Variants of a minibinder against the chromatin remodeling complex protein RSC6

The target is the chromatin remodeling complex protein RSC6 from Alphaproteobacteria, possibly a single domain of it.

Target sequence: MAQNEGPGAGEENDGLHRPLNLSEELSEVVGDGPMGRADVVSGLWDYIKKNDLQDGQEIKADDKLKAVFGKERFTMFEMNEILSDHLQEAD

Starting binder sequence: MTYRRRFRRAAERLADAAEADDDRRVRRYVRRAIRALRRAADEAGSEDLASRSLGTVLSFGRMYDENPAARAGIRLLERFVRNGNDYAVLDRD

Predicted starting complex, target first:
Amino acid sequence: MAQNEGPGAGEENDGLHRPLNLSEELSEVVGDGPMGRADVVSGLWDYIKKNDLQDGQEIKADDKLKAVFGKERFTMFEMNEILSDHLQEAD
Amino acid sequence: MTYRRRFRRAAERLADAAEADDDRRVRRYVRRAIRALRRAADEAGSEDLASRSLGTVLSFGRMYDENPAARAGIRLLERFVRNGNDYAVLDRD
Repeated sequence: MAQNEGPGAGEENDGLHRPLNLSEELSEVVGDGPMGRADVVSGLWDYIKKNDLQDGQEIKADDKLKAVFGKERFTMFEMNEILSDHLQEAD
Repeated sequence: MTYRRRFRRAAERLADAAEADDDRRVRRYVRRAIRALRRAADEAGSEDLASRSLGTVLSFGRMYDENPAARAGIRLLERFVRNGNDYAVLDRD
């Protein structure tokens, strides 16, 4: 629990694995949380690949992704920026 | 703010890596992207911003999973995170 790594004065952030609460819309895509950001991102890409939603450097949203991201088409950069609105630290 | 500018720079370097046709150039762009994301996290002082930045690199690896340099960049990122943000990992070939 109390592992401090990295330089500087702050706590070392294990941001890929810290459990997060997911919005209902996001849970419909990747499953129920809580889960770490790495698991969320992995689940999103599993869904995208499984449903053949990747179009080059863009993602073509189906109805579920549109519910999460609010766009018909978006880049992975937009995806990761918007994703944060659907994640909340437990507590 | 500053973290957004550095995040944009990282995104631009990953896009450059995806378009490069030379493995050495791809590795260089990936390393620059990782450094930009780390700097964004340091300047923001927020572990949530660090998480979002690293999530972007993971997405890059999955989007370009048939690109060997992208996979190599993701392995470097994983080692960087596991080794407590040791920058020496980023300099290895």

All structures and binding effects here are computed and would need confirming by experiment.

The first variant puts E66D into the starting binder, which is the parent until a variant improves on it. On this prediction, E66D would make binding essentially no different. The binder shifts on the target, but neither acidic side chain at this loop position keeps a lasting contact. The swap is dropped.

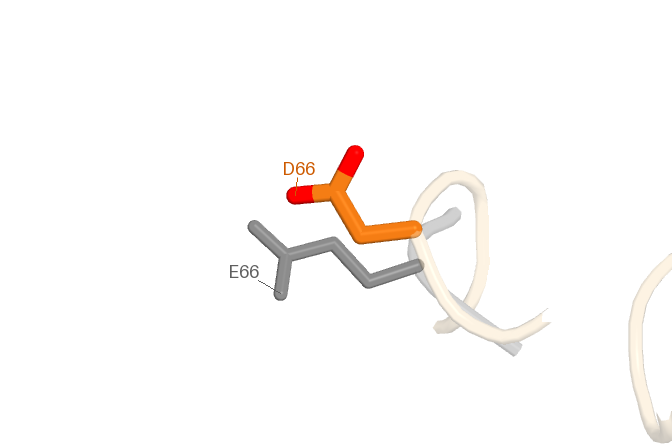
E66D, with no target residue near enough to draw; in the close-ups, old side chains are gray, new ones orange and target residues blue. Here and below, any dashes link polar atoms that lie close in one sampled model; some don't hold up in repeat predictions, and the text doesn't count them.

Here's the takeaway for L37A+S51V: predicted binding improves greatly. In helix 3, binder S51 lies against target G15 and R37 and hydrogen bonds to the G15 backbone. Valine gives up that bond but keeps both neighbors, and the pose shifts. A small nonpolar group may suit this spot, although L37A in helix 2 could also matter without itself contacting the target. Both swaps go into the new parent.

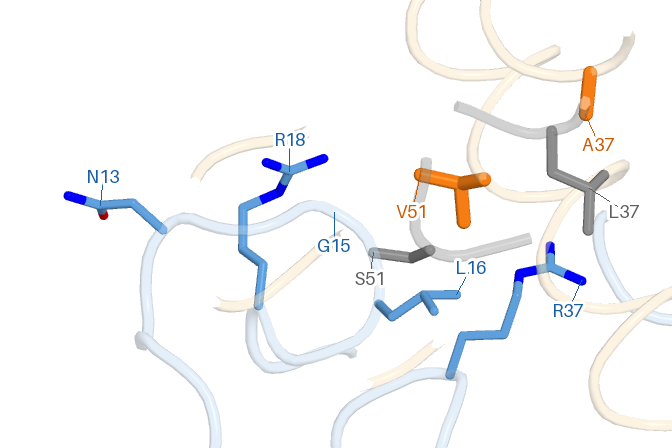
S51V and L37A, shown with target N13, G15, L16, R18 and R37.

Once S59M+D65Y is introduced, the binder becomes a much weaker one in the prediction, with no reliable placement on the target. In the parent, S59 of helix 3 nestles against target W45 and M76 and hydrogen bonds to W45 and N80, while loop residue D65 only grazes target K49. Methionine is longer than serine and lacks its hydroxyl, making it the likelier culprit, though the swaps are not tested apart. Neither is kept.

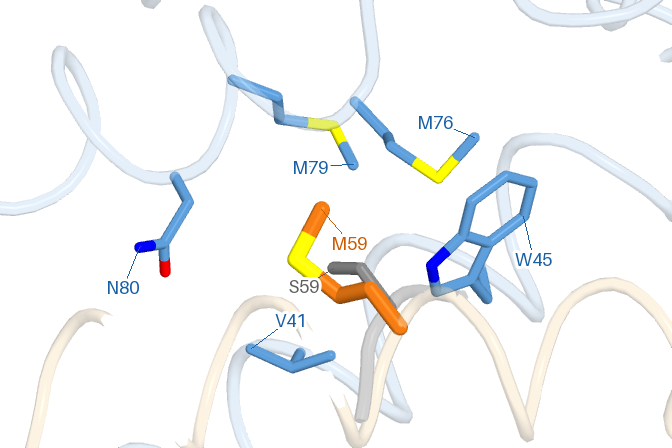
S59M among target V41, W45, M76, M79 and N80.

I'd call A15Y+E19K neutral for predicted binding. In helix 1, tyrosine extends position 15's contact from target Q57 to G56 as well, while lysine loses the faint touch that E19 has with Q57. Binder E12 and F60 pick up target F77, and binder L77 leaves target L16. These exchanges bring no net gain, and the parent stays.

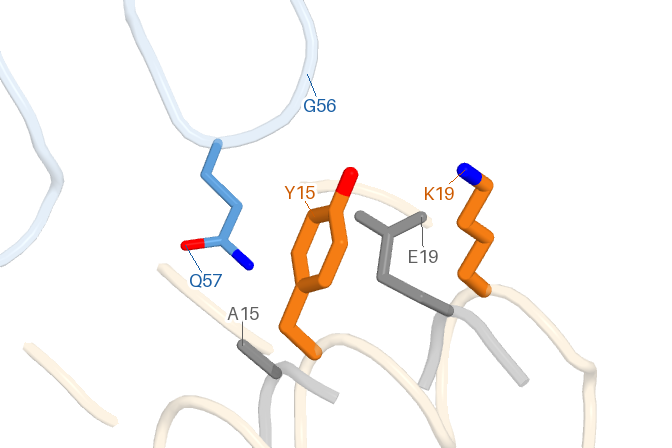
A15Y and E19K beside target G56 and Q57.

The entry for A11V+L77G+E78M is a large predicted regression from the parent. No dependable complex emerges. In the parent, A11 in helix 1 brushes target F77, while in helix 4, L77 rests on target L16 and E78 hydrogen bonds to target H17. Glycine removes a hydrophobic side chain and tends to loosen helices, and methionine cannot replace the carboxylate's bond, so the damage plausibly lies in helix 4. The variant is discarded.

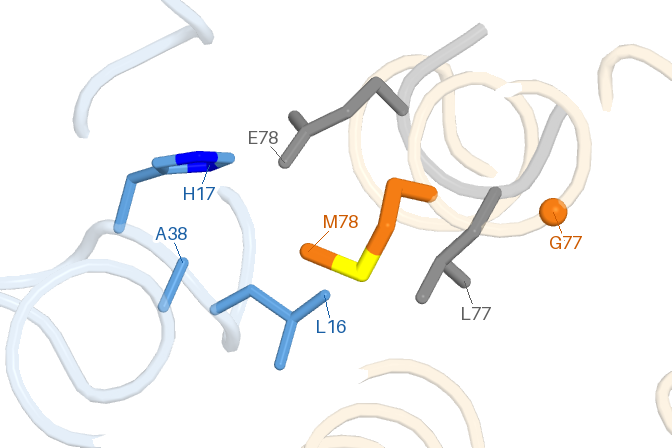
E78M and L77G, with the variant laid onto the parent's pose near target L16, H17 and A38.

On this prediction, A11V+R52Y+S53L would make binding stronger. Valine turns the marginal touch at position 11 into real packing against target F77, which binder E12 also reaches. In helix 3, position 52 moves from target S84 to N80 and E81, and position 53 stays out of contact. Better coverage of the F77 ring is a reasonable explanation, but no swap can take sole credit. All three are carried forward, and A11V is evidently tolerable away from L77G+E78M.

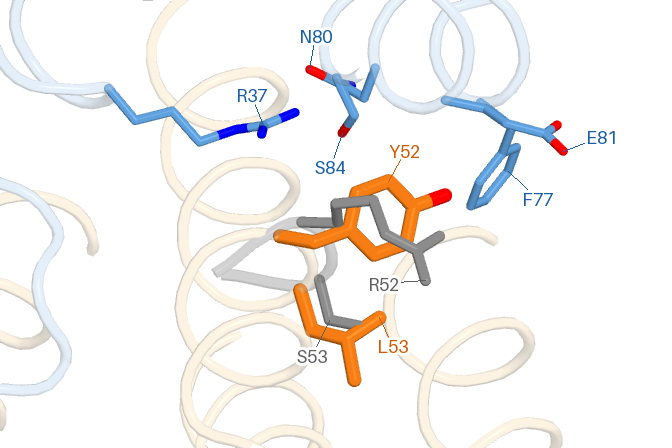
R52Y and S53L, shown with target R37, F77, N80, E81 and S84.

Here's the takeaway for E19M+D48S: predicted binding holds steady. Methionine loses the hydrogen bond from binder E19 to target Q57 and hardly reaches that residue. Serine in helix 3 removes a negative charge that sits close to target E89. A lost bond and a relieved repulsion may cancel, or both may be minor. The parent is unchanged.

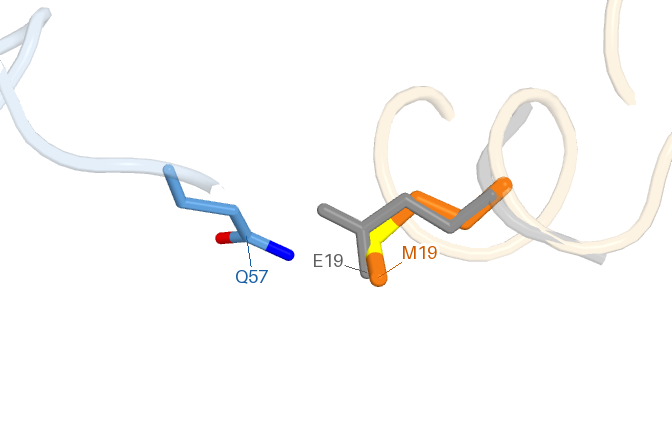
E19M next to target Q57.

Once N85G is introduced, the modelled binder becomes neither tighter nor weaker. This loop position has no persistent contact with the target as asparagine or glycine, so removing the side chain seems to cost little. The swap is set aside.

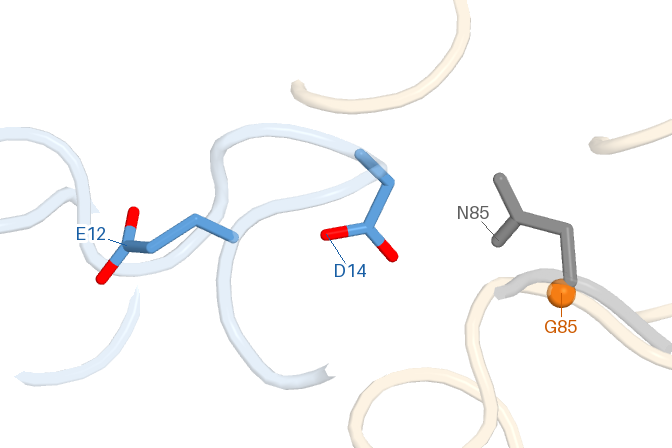
N85G, shown with target E12 and D14.

I'd call F60A a winner for predicted binding. The phenylalanine in helix 3 lies against target M76 and F77, and alanine keeps only M76. Yet binder V11 now reaches target M76, binder V51 reaches target L16, and binder D16 hydrogen bonds to target Q57, while S59 gives up a backbone hydrogen bond with target W45. The ring may have been holding neighboring residues away from the target. This swap acts alone, so the credit is its own, and it joins the parent.

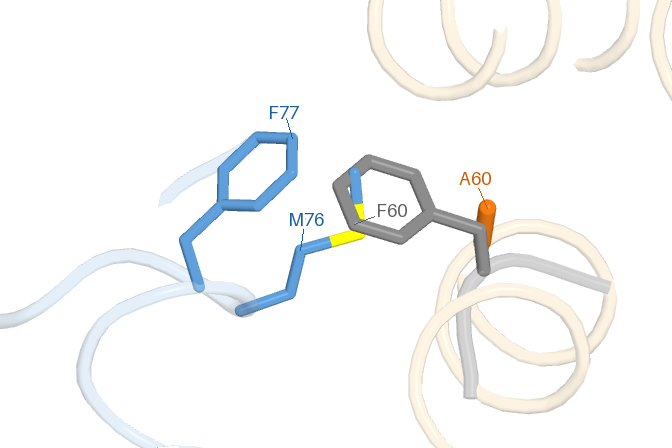
F60A facing target M76 and F77.

The entry for V51H+L58M+A60Q, all in helix 3, is a predicted regression. H51 keeps target G15 and gains a hydrogen bond to R18, but loses valine's contacts with L16 and R37. M58 still covers target A38 and V41, and Q60 still meets M76. Binder L77 gains target L16 as L54 loses it, and the V11 and D16 contacts that arrived with F60A disappear. This suggests that larger, more polar residues at 51 and 60 spoil a close fit. None of the swaps is retained.

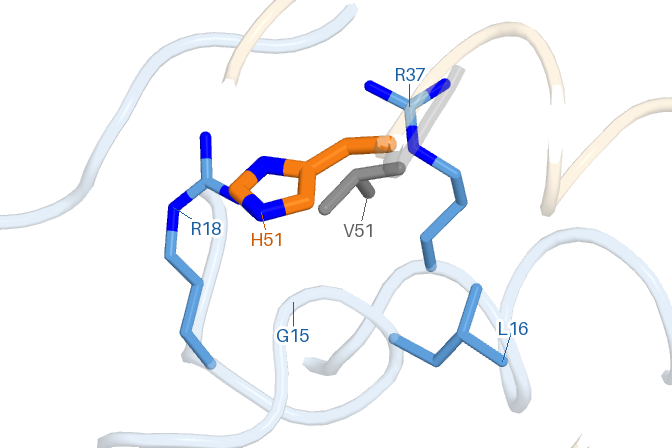
V51H among target G15, L16, R18 and R37.

On this prediction, R8H+L54V would make binding weaker. Position 8 in helix 1 still meets target F77, and position 54 in helix 3 still meets target L16, but both side chains are shorter. Farther off, binder D16 and Y64 lose target Q57, and binder R62 loses its packing with target S42 while gaining a backbone bond to K49. The binder may sit a little differently, though the contacts do not single out either swap. The parent stands.

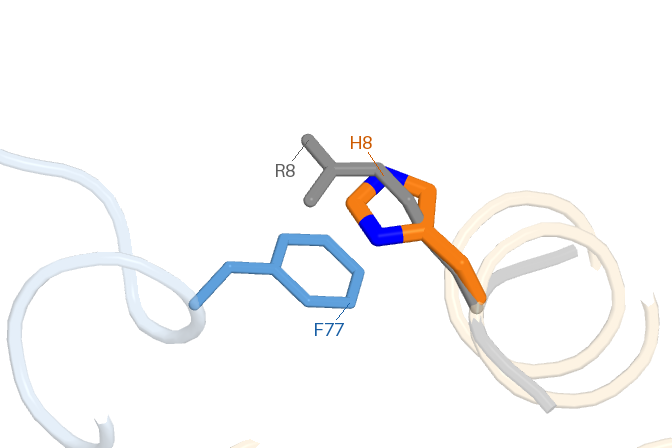
R8H against target F77.

Here's the takeaway for D16E+Y64E: predicted binding deteriorates. In the parent, D16 of helix 1 hydrogen bonds to target Q57, while loop residue Y64 leans on Q57 and bonds to the backbone of target G56. Afterwards, E16 merely skims Q57, and E64 has only glancing contact with target K49 and Q54. Glutamate apparently reproduces neither aspartate's geometry nor tyrosine's ring and hydroxyl. Both swaps are dropped.

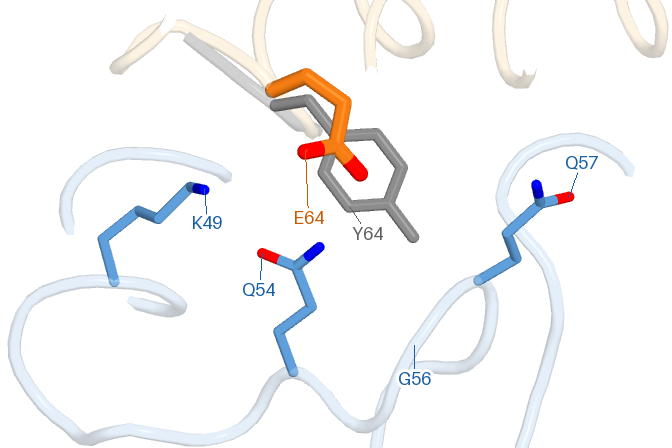
Y64E, shown with target K49, Q54, G56 and Q57.

Once D48N+M63I is introduced, the binder is expected to become a weaker one. In this parent, D48 forms a salt bridge with target R18, which asparagine forfeits even as it removes the like charge near E89. At the end of helix 3, I63 keeps methionine's packing with target W45, Q57 and M76 and its backbone bonds to K49 and Q54. Binder R62 again loses packing with target S42, and hydrogen bonds gained by R62 and E78 do not compensate. The lost salt bridge or isoleucine's branched shape could be responsible, and neither swap is kept.

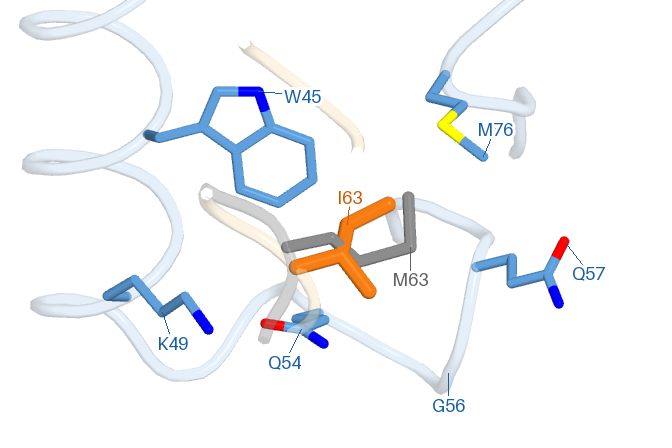
M63I among target W45, K49, Q54, G56, Q57 and M76.

I'd call M63F+E66Q+V81A a heavy loser for predicted binding. F63 retains the backbone bonds and its contacts with target W45 and Q57, but trades M76 for Q54. Q66 loses the salt bridge that E66 makes with target K49 in this parent, and A81 in helix 4 only grazes target D14 and L16, where valine sits firmly on L16. Binder V11 also leaves target M76, and binder Y64 leaves Q57. Several anchors loosen together, which probably explains the size of the loss. The variant is discarded.

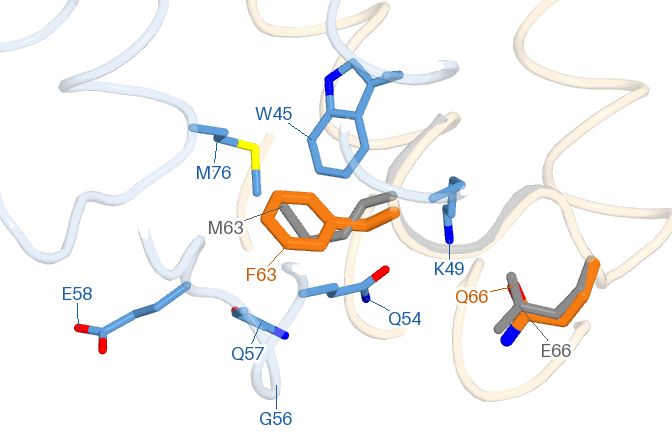
M63F and E66Q, shown with target W45, K49, Q54, G56, Q57, E58 and M76.

The entry for E12L is a large predicted regression from the parent. Glutamate in helix 1 lies against target F77, whereas leucine finds no stable partner. The pose shifts, with binder R8 and V11 both leaving F77 and V11 also leaving M76. Binder E47 gains salt bridges to target R18 and R37 but comes near the like charge of E89. The contacts do not show why leucine causes the move, but losing helix 1's grip is the likely cost. E12 stays.

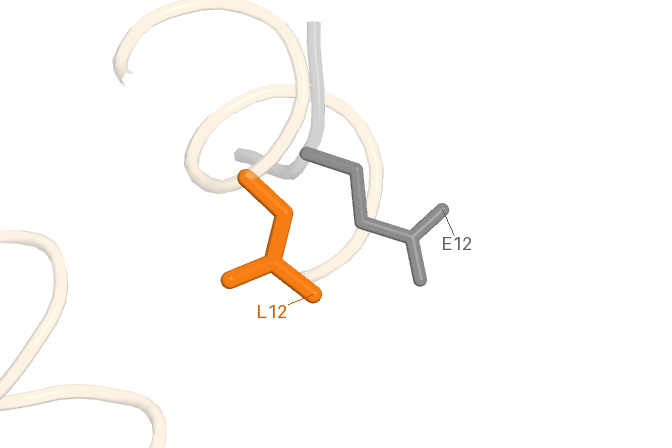
E12L, with the old binder laid onto the new pose and no target residue near enough to draw.

On this prediction, A60E+E66L+R82K would make binding much weaker, and the complex cannot be modelled with confidence. Glutamate brings bulk and charge to the spot where A60 meets target M76, and leucine cannot form E66's salt bridge with target K49. Binder R82 in helix 4 has only a fleeting contact with target D14, so its conservative swap seems the least likely cause. All three are left behind.

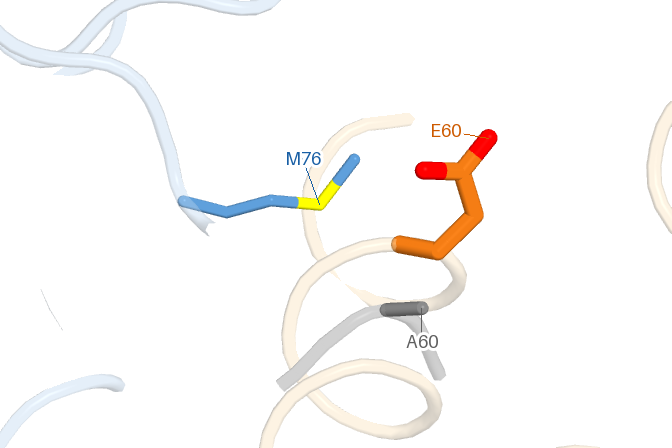
A60E beside target M76.

Here's the takeaway for A50F: predicted binding holds steady. Although position 50 is in helix 3, next to the contacting V51, neither alanine nor phenylalanine engages the target. The added ring seems to have nothing to bind, and the swap is not adopted.

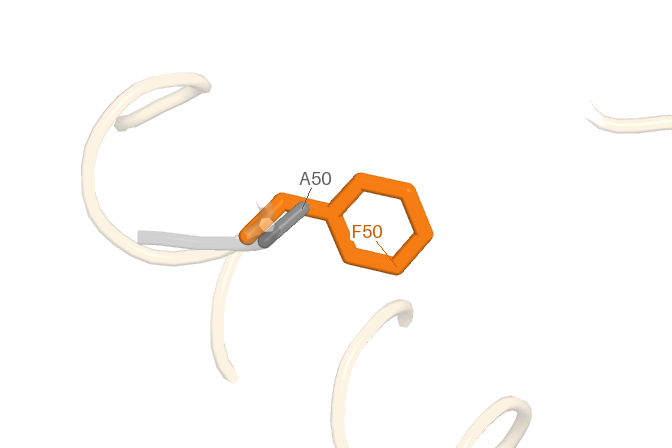
A50F, with no target residue near enough to draw.

Once R62Y is introduced, the binder is predicted to become neither tighter nor weaker. Arginine in helix 3 rests on target S42 and W45, hydrogen bonds to S42 and forms a salt bridge with D46. Tyrosine loses those polar links but spreads across target V41, S42 and W45. Binder L58 exchanges target V41 for L16, and binder E78 gains a bond to target H17. Aromatic packing and these adjustments may offset the losses. The parent keeps R62.

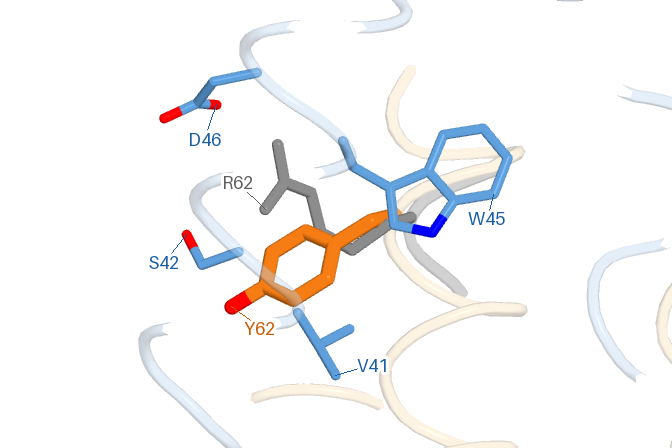
R62Y, shown with target V41, S42, W45 and D46.

I'd call Y52V neutral for predicted binding. Tyrosine here contacts target R37, N80 and E81, and valine keeps R37 and N80. The ring and its reach to E81 therefore appear dispensable in this parent, which remains unchanged.

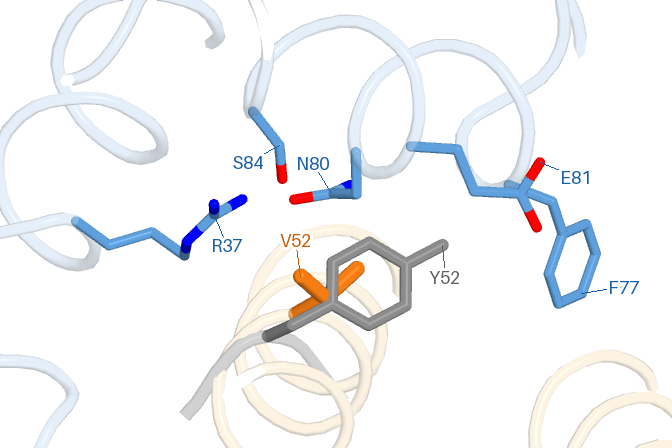
Y52V, shown with target R37, F77, N80, E81 and S84.

The best design overall carries A11V+L37A+S51V+R52Y+S53L+F60A. It is predicted to bind far better than the starting binder, with a confidently modelled interface.

Final binder sequence: MTYRRRFRRAVERLADAAEADDDRRVRRYVRRAIRAARRAADEAGSEDLAVYLLGTVLSAGRMYDENPAARAGIRLLERFVRNGNDYAVLDRD

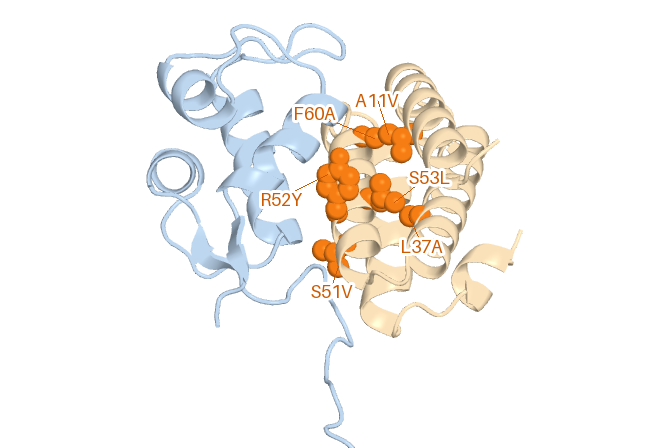
The whole final complex, with the target pale blue, the binder pale orange and side chains that differ from the start as orange spheres.

The predictions favor a binder that lays helix 3 closely along the target. They favor a compact nonpolar residue at binder position 51 against target G15, L16 and R37, and leucines at 54 and 58 against target L16, A38 and V41. Near target W45 and M76, the favored arrangement is a small hydrogen-bonding serine at 59, alanine at 60 and a flexible methionine at 63. Helix 1 covers target F77 with R8, V11 and E12, and V81 in helix 4 adds to the packing on target L16.

Around this core, the favored design pairs binder D48 with target R18, binder D65 and E66 with target K49, and binder D16 and Y64 with target Q57 and G56. Much of this evidence comes from combined swaps, so the individual contributions remain uncertain. Position 62 accepts arginine or tyrosine, position 52 accepts tyrosine or valine, and the swaps at 19, 50 and 85 occur in variants with little predicted change.

The clearest things to avoid are phenylalanine at 60 and leucine at 12, each compared on its own. The predictions also disfavor variants that enlarge 59 or 60, replace M63 with a branched or aromatic residue, or strip helix 4 of its hydrophobic contacts. A close fit appears to matter more to this target than added hydrophobic bulk.